# Editing a minibinder against a bacterial DUF5615 domain-containing protein

Target, a bacterial DUF5615 domain-containing protein: MKFLLDQNISPKTTQFLRSLGYDVLDTRELQLEKASDRTLWEIACEQHRIFVTFDKGFSDIRDYSTGYGAGVIIFRTRSATSKTINRLLSQLLANYSPEQIKGNLIIITENRIRIRPHIRLI

Starting binder: QEEEEEDEEDKMDLIMIYLRLAELNGLSTPEEYQRLADVFFAQEELVYNPKTGRRYRRRRRLQ

Computed backbone of the complex, before any changes:
């Protein structure tokens, strides 16, 4: 699995996912801190990367009408620490296969990891 | 066997996603909104509780 991490995800999470052998792009390493959400989404889709972000409002999230691209993980935890985020990522990866993660919307809190399939209106 | 009840925060997440989908698709009539709602809120989600290790499927009640 490949990931694109939004700038509101700690570099320690980038290091964690890379230590597990994943291909991770970090927006800070790409000098994309000021890039629009659409630009980040286009990169994630073009490179088949799961987009990972923290506490982003659903109104700020891209065009769901065409699906979730390669997948979206949204953290809505009370704690923003990399310790909490890395623990929950580890539990997601341990409990679900790549086929259950890729292409889906995943909402993560301390209490629940929720996986929702995409929807097409047409 | 055991299902956890959907809480208010989980419901609000779904409502916000639904409204975003309607906006992105340019829906403007009550009929269009209802068609999206019928499909979207009927979806089953996979749920994992990291505190208990339990996995289950959750589907919104249609009533």
């Amino acid at each position: 699995m490949k990931f694109l991490l939004d700038q509101n995800i700690s570099p320690k999470t980038t290091q964690f996912l890379r230590s597990l052998g994943y291909d991770v792009l970090d927006t800070r390493e790409l000098q994309l801190e000021k890039a629009s959400d659409r630009t980040l989404w286009e990169i994630a889709c073009e490179q088949h990367r799961i987009f990972v972000t923290f506490d982003k409002g659903f109104s700020d999230i891209r065009d769901y009408s065409t699906g979730y691209g390669a997948g979206v993980i949204i953290f809505r935890t009370r704690s923003a620490t990399s310790k909490t985020i890395n623990r929950l990522l580890s539990q997601l990866l341990a409990n679900y296969s790549p086929e259950q993660i890729k292409g889906n919307l995943i909402i993560i809190t301390e209490n629940r990891i929720r996986i929702r399939p995409h929807i097409r209106l047409i | 066997q055991e299902e956890e009840e959907e809480d208010e925060e989980d419901k609000m997440d779904l409502i916000m996603i639904y409204l975003r989908l309607a906006e992105l698709n340019g829906l403007s009539t009550p009929e269009e909104y209802q068609r999206l709602a019928d499909v979207f809120f009927a979806q089953e989600e996979l749920v994992y509780n990291p505190k208990t290790g339990r996995r289950y499927r959750r589907r919104r009640r249609l009533q």

All structures and binding outcomes here are computed predictions, and none has been tested by experiment.

## Candidate 1

F40Y+E45M+R55K makes binding far less likely, by the model, and no reliable complex emerges. In the starting binder, F40 lies against target R116, strand residue E45 forms salt bridges with target R114 and R116, and R55 hydrogen-bonds to the backbone of target N95. Methionine cannot pair with arginine as glutamate does, a plausible cost, though the edits are not separated. The starting design remains the incumbent.

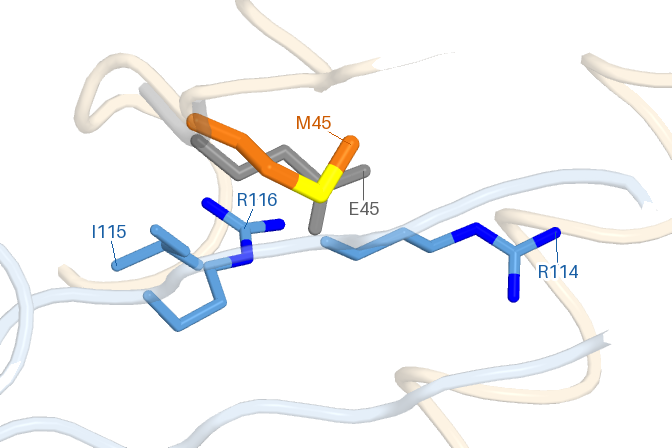
E45M beside target R114, I115 and R116, with the old side chain gray, the new one orange and target residues blue. Throughout, dashed lines are the polar contacts of just the one model drawn; the text follows the consensus of the predictions, so the two can differ.

## Candidate 2

With D10E+L14V+F40V, the modelled interface improves. In the binder's first helix, the longer E10 keeps the salt bridges to target R112 and R114 but gives up a backbone hydrogen bond, while V14 still touches target R116. In the second helix, V40 retains its backbone hydrogen bond to R116 and shifts its packing to target I119, which binder L21 now reaches too. Smaller hydrophobic side chains may let the helices settle more comfortably. All three edits are carried forward in the new incumbent.

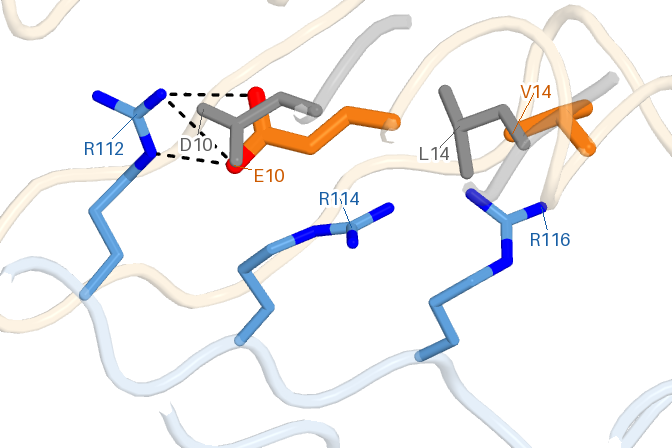
D10E and L14V with target R112, R114 and R116.

## Candidate 3

D7Q+N25W+K51T is far inferior by the score, and its placement is uncertain. The edits remove the loop charge that pairs with target R112 and the lysine that hydrogen-bonds to target N111. They also put a bulky indole where binder N25 only grazes target L121. Lost polar contacts or crowding could be responsible.

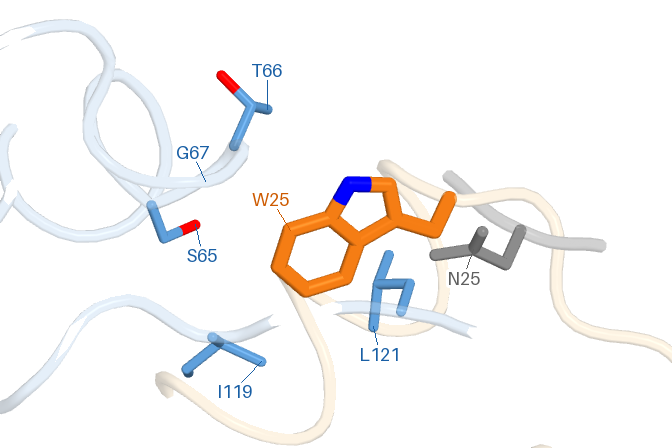
N25W, overlaid on the earlier design's pose, near target S65, T66, G67, I119 and L121.

## Candidate 4

Predicted binding is sharply reduced by D13E+V40F+V47I. Binder E13 preserves the salt bridges to target R76 and R114, trading contact with target I107 for F58. Binder F40 still meets target I119 but loses the backbone hydrogen bond to R116, and I47 adds contact with target R114. The D7 salt bridge to target R112 also disappears. Three larger side chains may disturb the fit, although these modest changes do not fully explain so large a drop.

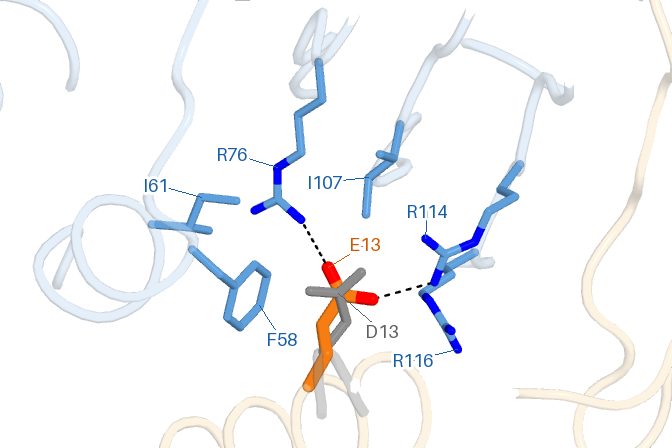
D13E among target F58, I61, R76, I107, R114 and R116.

## Candidate 5

The modelled interface deteriorates with D13Y+M16W+E45Y. Binder Y13 rests against target F58 and L105 and hydrogen-bonds to S65, while W16 keeps methionine's contact with target R62. However, the salt bridges from binder position 13 to target R76 and R114 are gone, as are those from position 45 to R114 and R116. Aromatic packing seems a poor substitute for charge pairing on this arginine-rich surface.

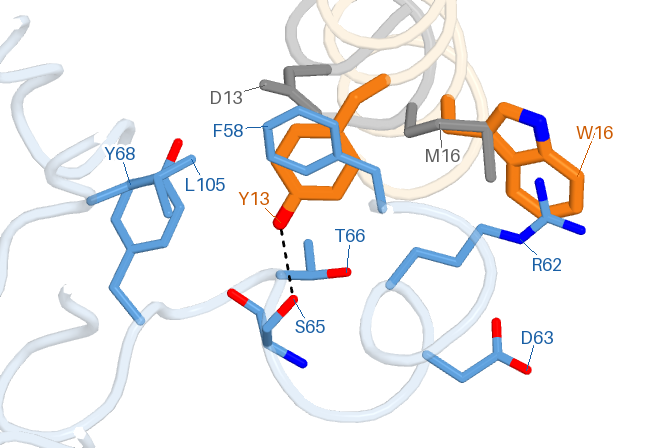
D13Y and M16W, with the old binder overlaid on the new pose, near target F58, R62, S65 and L105.

## Candidate 6

E23Q+L36V+R55H is less likely to bind than the incumbent, by the model. Neutralizing binder E23 removes its salt bridge to target R62. The shorter H55 stays against target N95 and Y96 but no longer hydrogen-bonds to the N95 backbone. Firmer contact between binder V36 and target L121 apparently does not offset these losses.

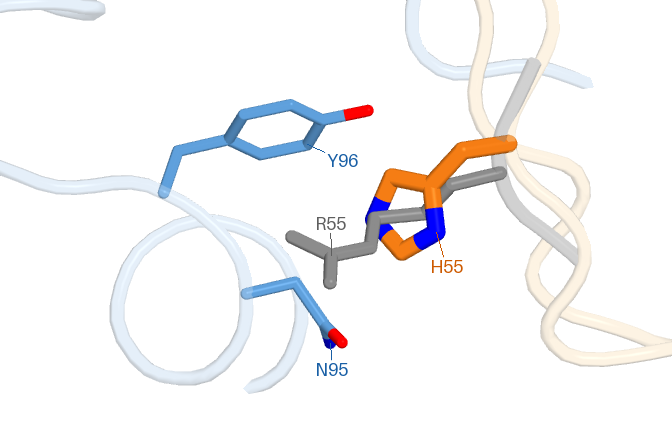
R55H next to target N95 and Y96.

## Candidate 7

M12D+I17K+N49F greatly reduces predicted binding, leaving no dependable pose. In the incumbent's first helix, M12 touches target F58, and I17 sits against target I61 and R116. Both hydrophobic residues become charged, and lysine near R116 may be repelled. The phenylalanine adds bulk to the binder's strand where N49 only brushes target N111.

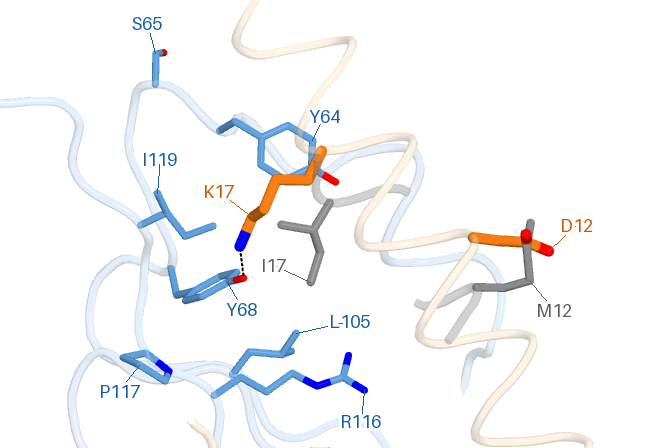
I17K and M12D with target residues including Y68, L105, R116 and I119.

## Candidate 8

By the score, R20Q+V47L+R55F is much inferior, and the model cannot place it with confidence. Binder R20 lies near like charges, yet it hydrogen-bonds to the backbone of target R62, a reach that glutamine may lack. Leucine favors a strand less than the binder's V47, which lies against target R112. Phenylalanine cannot supply binder R55's side-chain hydrogen bond to target N95.

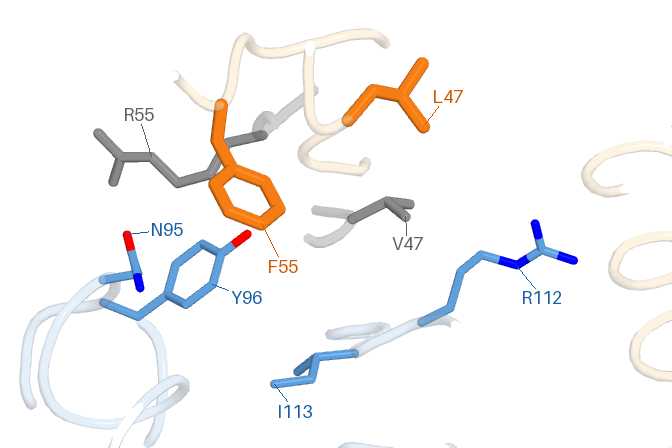
R55F and V47L, overlaid on the earlier design's pose, near target N95, Y96, R112 and I113.

## Candidate 9

E10D+D13E+I17D is inferior by the score. Binder positions 10 and 13 keep their salt bridges, and both E13 and D17 form new ones with target R116. In exchange, position 17 loses its hydrophobic contact with target I61, and binder V14 and Q43 lose contacts with R116. Extra acid therefore does not guarantee a gain, perhaps because this part of the helix needs a nonpolar face.

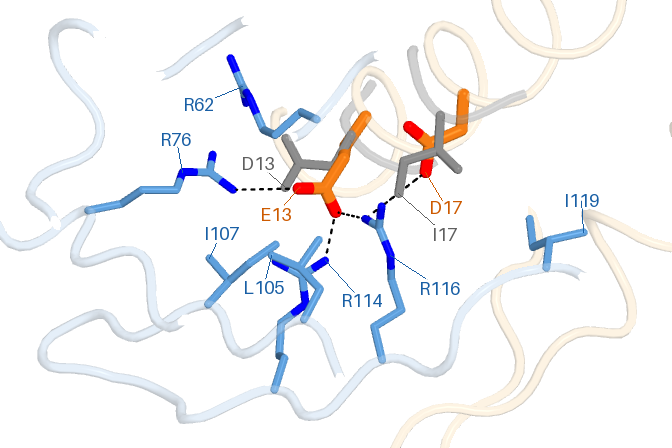
D13E and I17D with target residues including R76, R114 and R116.

## Candidate 10

Predicted binding is improved by E2Q+E5P+Q43V. Binder position 2 makes no lasting target contact before or after. Where E5 only grazes target R112, P5 forms a backbone hydrogen bond to it, possibly because proline restrains the loop. Binder V43 gives up glutamine's hydrogen bonds but nestles against target R116, P117 and I119. The gain comes despite lost salt bridges from binder D7 to target R112 and from binder E45 to target R114. This candidate becomes the incumbent, with all three edits retained.

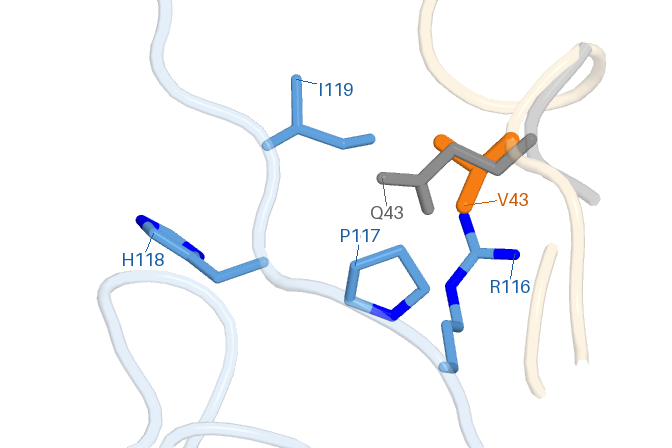
Q43V beside target R116, P117, H118 and I119.

## Candidate 11

With Y33L+Y48I+P50L, predicted binding is reduced. Binder position 33 stays clear of the target. Binder I48 preserves backbone pairing with target I113 but lacks tyrosine's hydrogen bonds to target Q91 and N95. Binder L50 gains a backbone bond to target N111, while losing proline's contact with target L88 and its backbone bond to Q91. The neighboring K51 also loses its hydrogen bond to target N111, suggesting a rearranged turn.

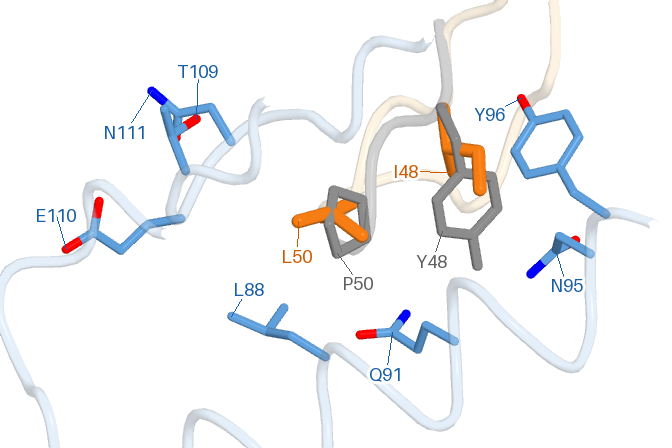
P50L and Y48I with target residues including L88, Q91, N95 and N111.

## Candidate 12

Q34R+Y48I+R60Y leaves predicted binding essentially unchanged. Binder position 34 makes no steady contact, and I48 again forgoes the hydrogen bonds to target Q91 and N95. Binder Y60 replaces a positive charge near target R114 and R116 with a hydrogen bond to R114. Either that compensates for Y48I, or Y48I costs little and the previous decline stems from P50L or Y33L. The incumbent stays.

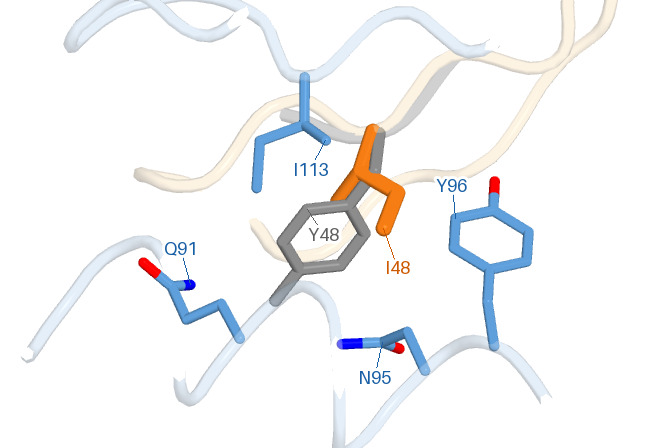
Y48I beside target Q91, N95, Y96 and I113.

## Candidate 13

The modelled interface deteriorates severely with E6Y+M12F+E44D. Binder Y6 hydrogen-bonds to target R116, whereas E6 only brushes R112. Meanwhile, binder E4 loses its salt bridge to R112 and P5 loses its backbone bond, suggesting that the N-terminal loop has moved. Binder position 12 has no steady contact before or after, and position 44 remains marginal, so the loop offers the clearest explanation.

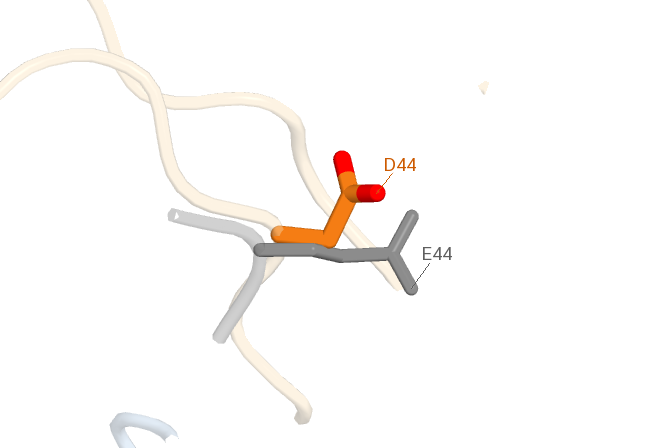
E44D, with no target residue close enough to be drawn.

## Candidate 14

By the model, E4D+Y56D+R58Q is far less likely to bind. Binder D4 still pairs with target R112, but P5 loses its bond to that residue, and binder E6 now contacts target T109 and N111. In the binder's second strand, D56 loses tyrosine's faint contact with R112, and Q58 removes a charge close to target R112 and R114. That relief should help, so a shifted loop or a destabilized strand may outweigh it.

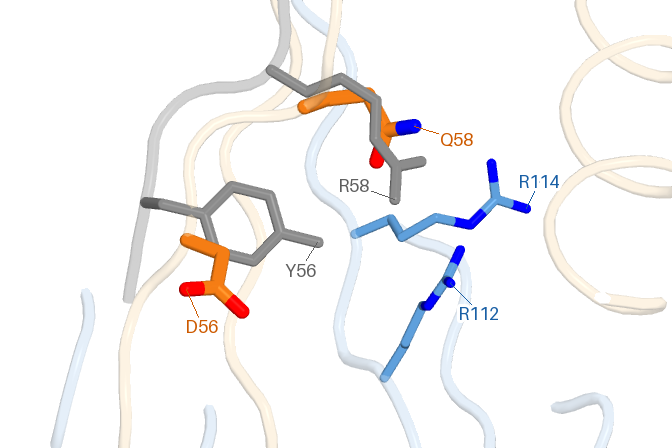
R58Q and Y56D near target R112 and R114.

## Candidate 15

E4D+E45R+L46H proves far inferior by the score. Binder R45 turns a salt bridge with target R116 into a meeting of like charges. Binder H46 keeps backbone pairing with target I115 but loses contact with Q100, and binder E10 loses its salt bridges to target R112 and R114. The N-terminal contacts shift as in candidate 14, which hints at an effect of the shared E4D without isolating it.

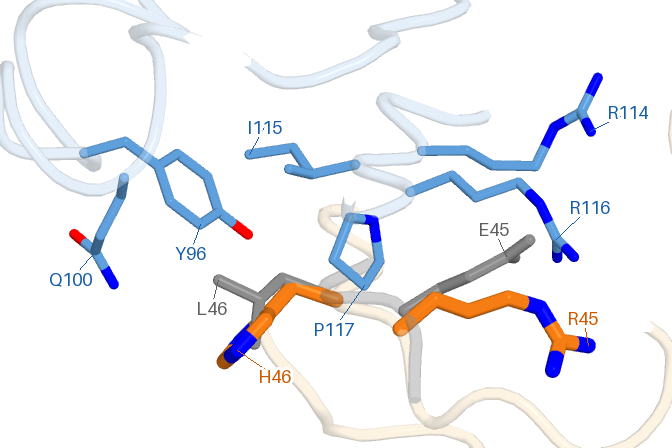
L46H and E45R with target residues including Y96, Q100, I115 and R116.

## Candidate 16

Predicted binding is drastically reduced by E6R+E10N+R58Y, and no trustworthy pose is found. Asparagine cannot form binder E10's salt bridges to target R112 and R114, and R6 puts a positive charge near R112. Removing the like charge at binder position 58 does not rescue the combination.

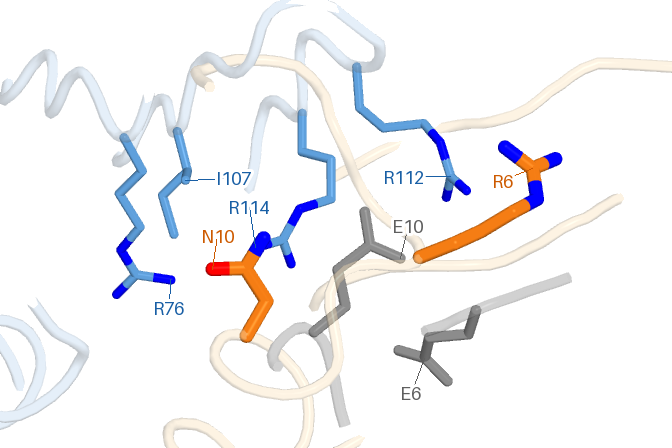
E10N and E6R, overlaid on the earlier design's pose, near target R76, I107, R112 and R114.

## The resulting design

The best design is candidate 10, which carries E2Q+E5P+D10E+L14V+F40V+Q43V. It is far superior to the start by the score, and its interface is predicted with confidence.

Final binder: QQEEPEDEEEKMDVIMIYLRLAELNGLSTPEEYQRLADVVFAVEELVYNPKTGRRYRRRRRLQ

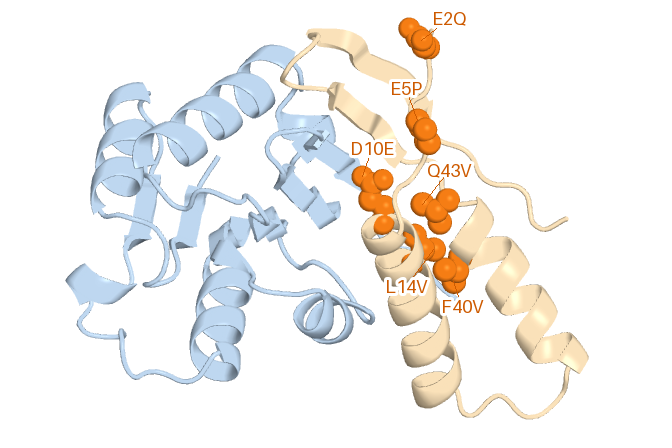
The whole final complex, with the target pale blue, the binder pale orange and side chains that differ from the start shown as orange spheres.

## What the predictions favor

Because every candidate combines edits, these preferences are inferences. The predictions favor acidic residues facing the target's arginines: binder E4 and E10 at R112, E10 and D13 at R114, E9 and D13 at R76, and E45 at R116. Proline at binder position 5 accompanies a backbone bond to target R112.

They also favor compact hydrophobic side chains, with binder V14, I17, V40 and V43 covering target I61, R116, P117 and I119. Binder L46 and Y48 pair through their backbones with target I115 and I113, a pairing that survives side-chain replacement. Beyond them, binder P50 fits against target L88, and R55 hydrogen-bonds to the backbone of target N95.

The changes to avoid are removing the acid at binder positions 10, 13 or 45, placing a charge at 17, adding positive charge opposite the target's arginines, and dislodging the N-terminal loop from target R112.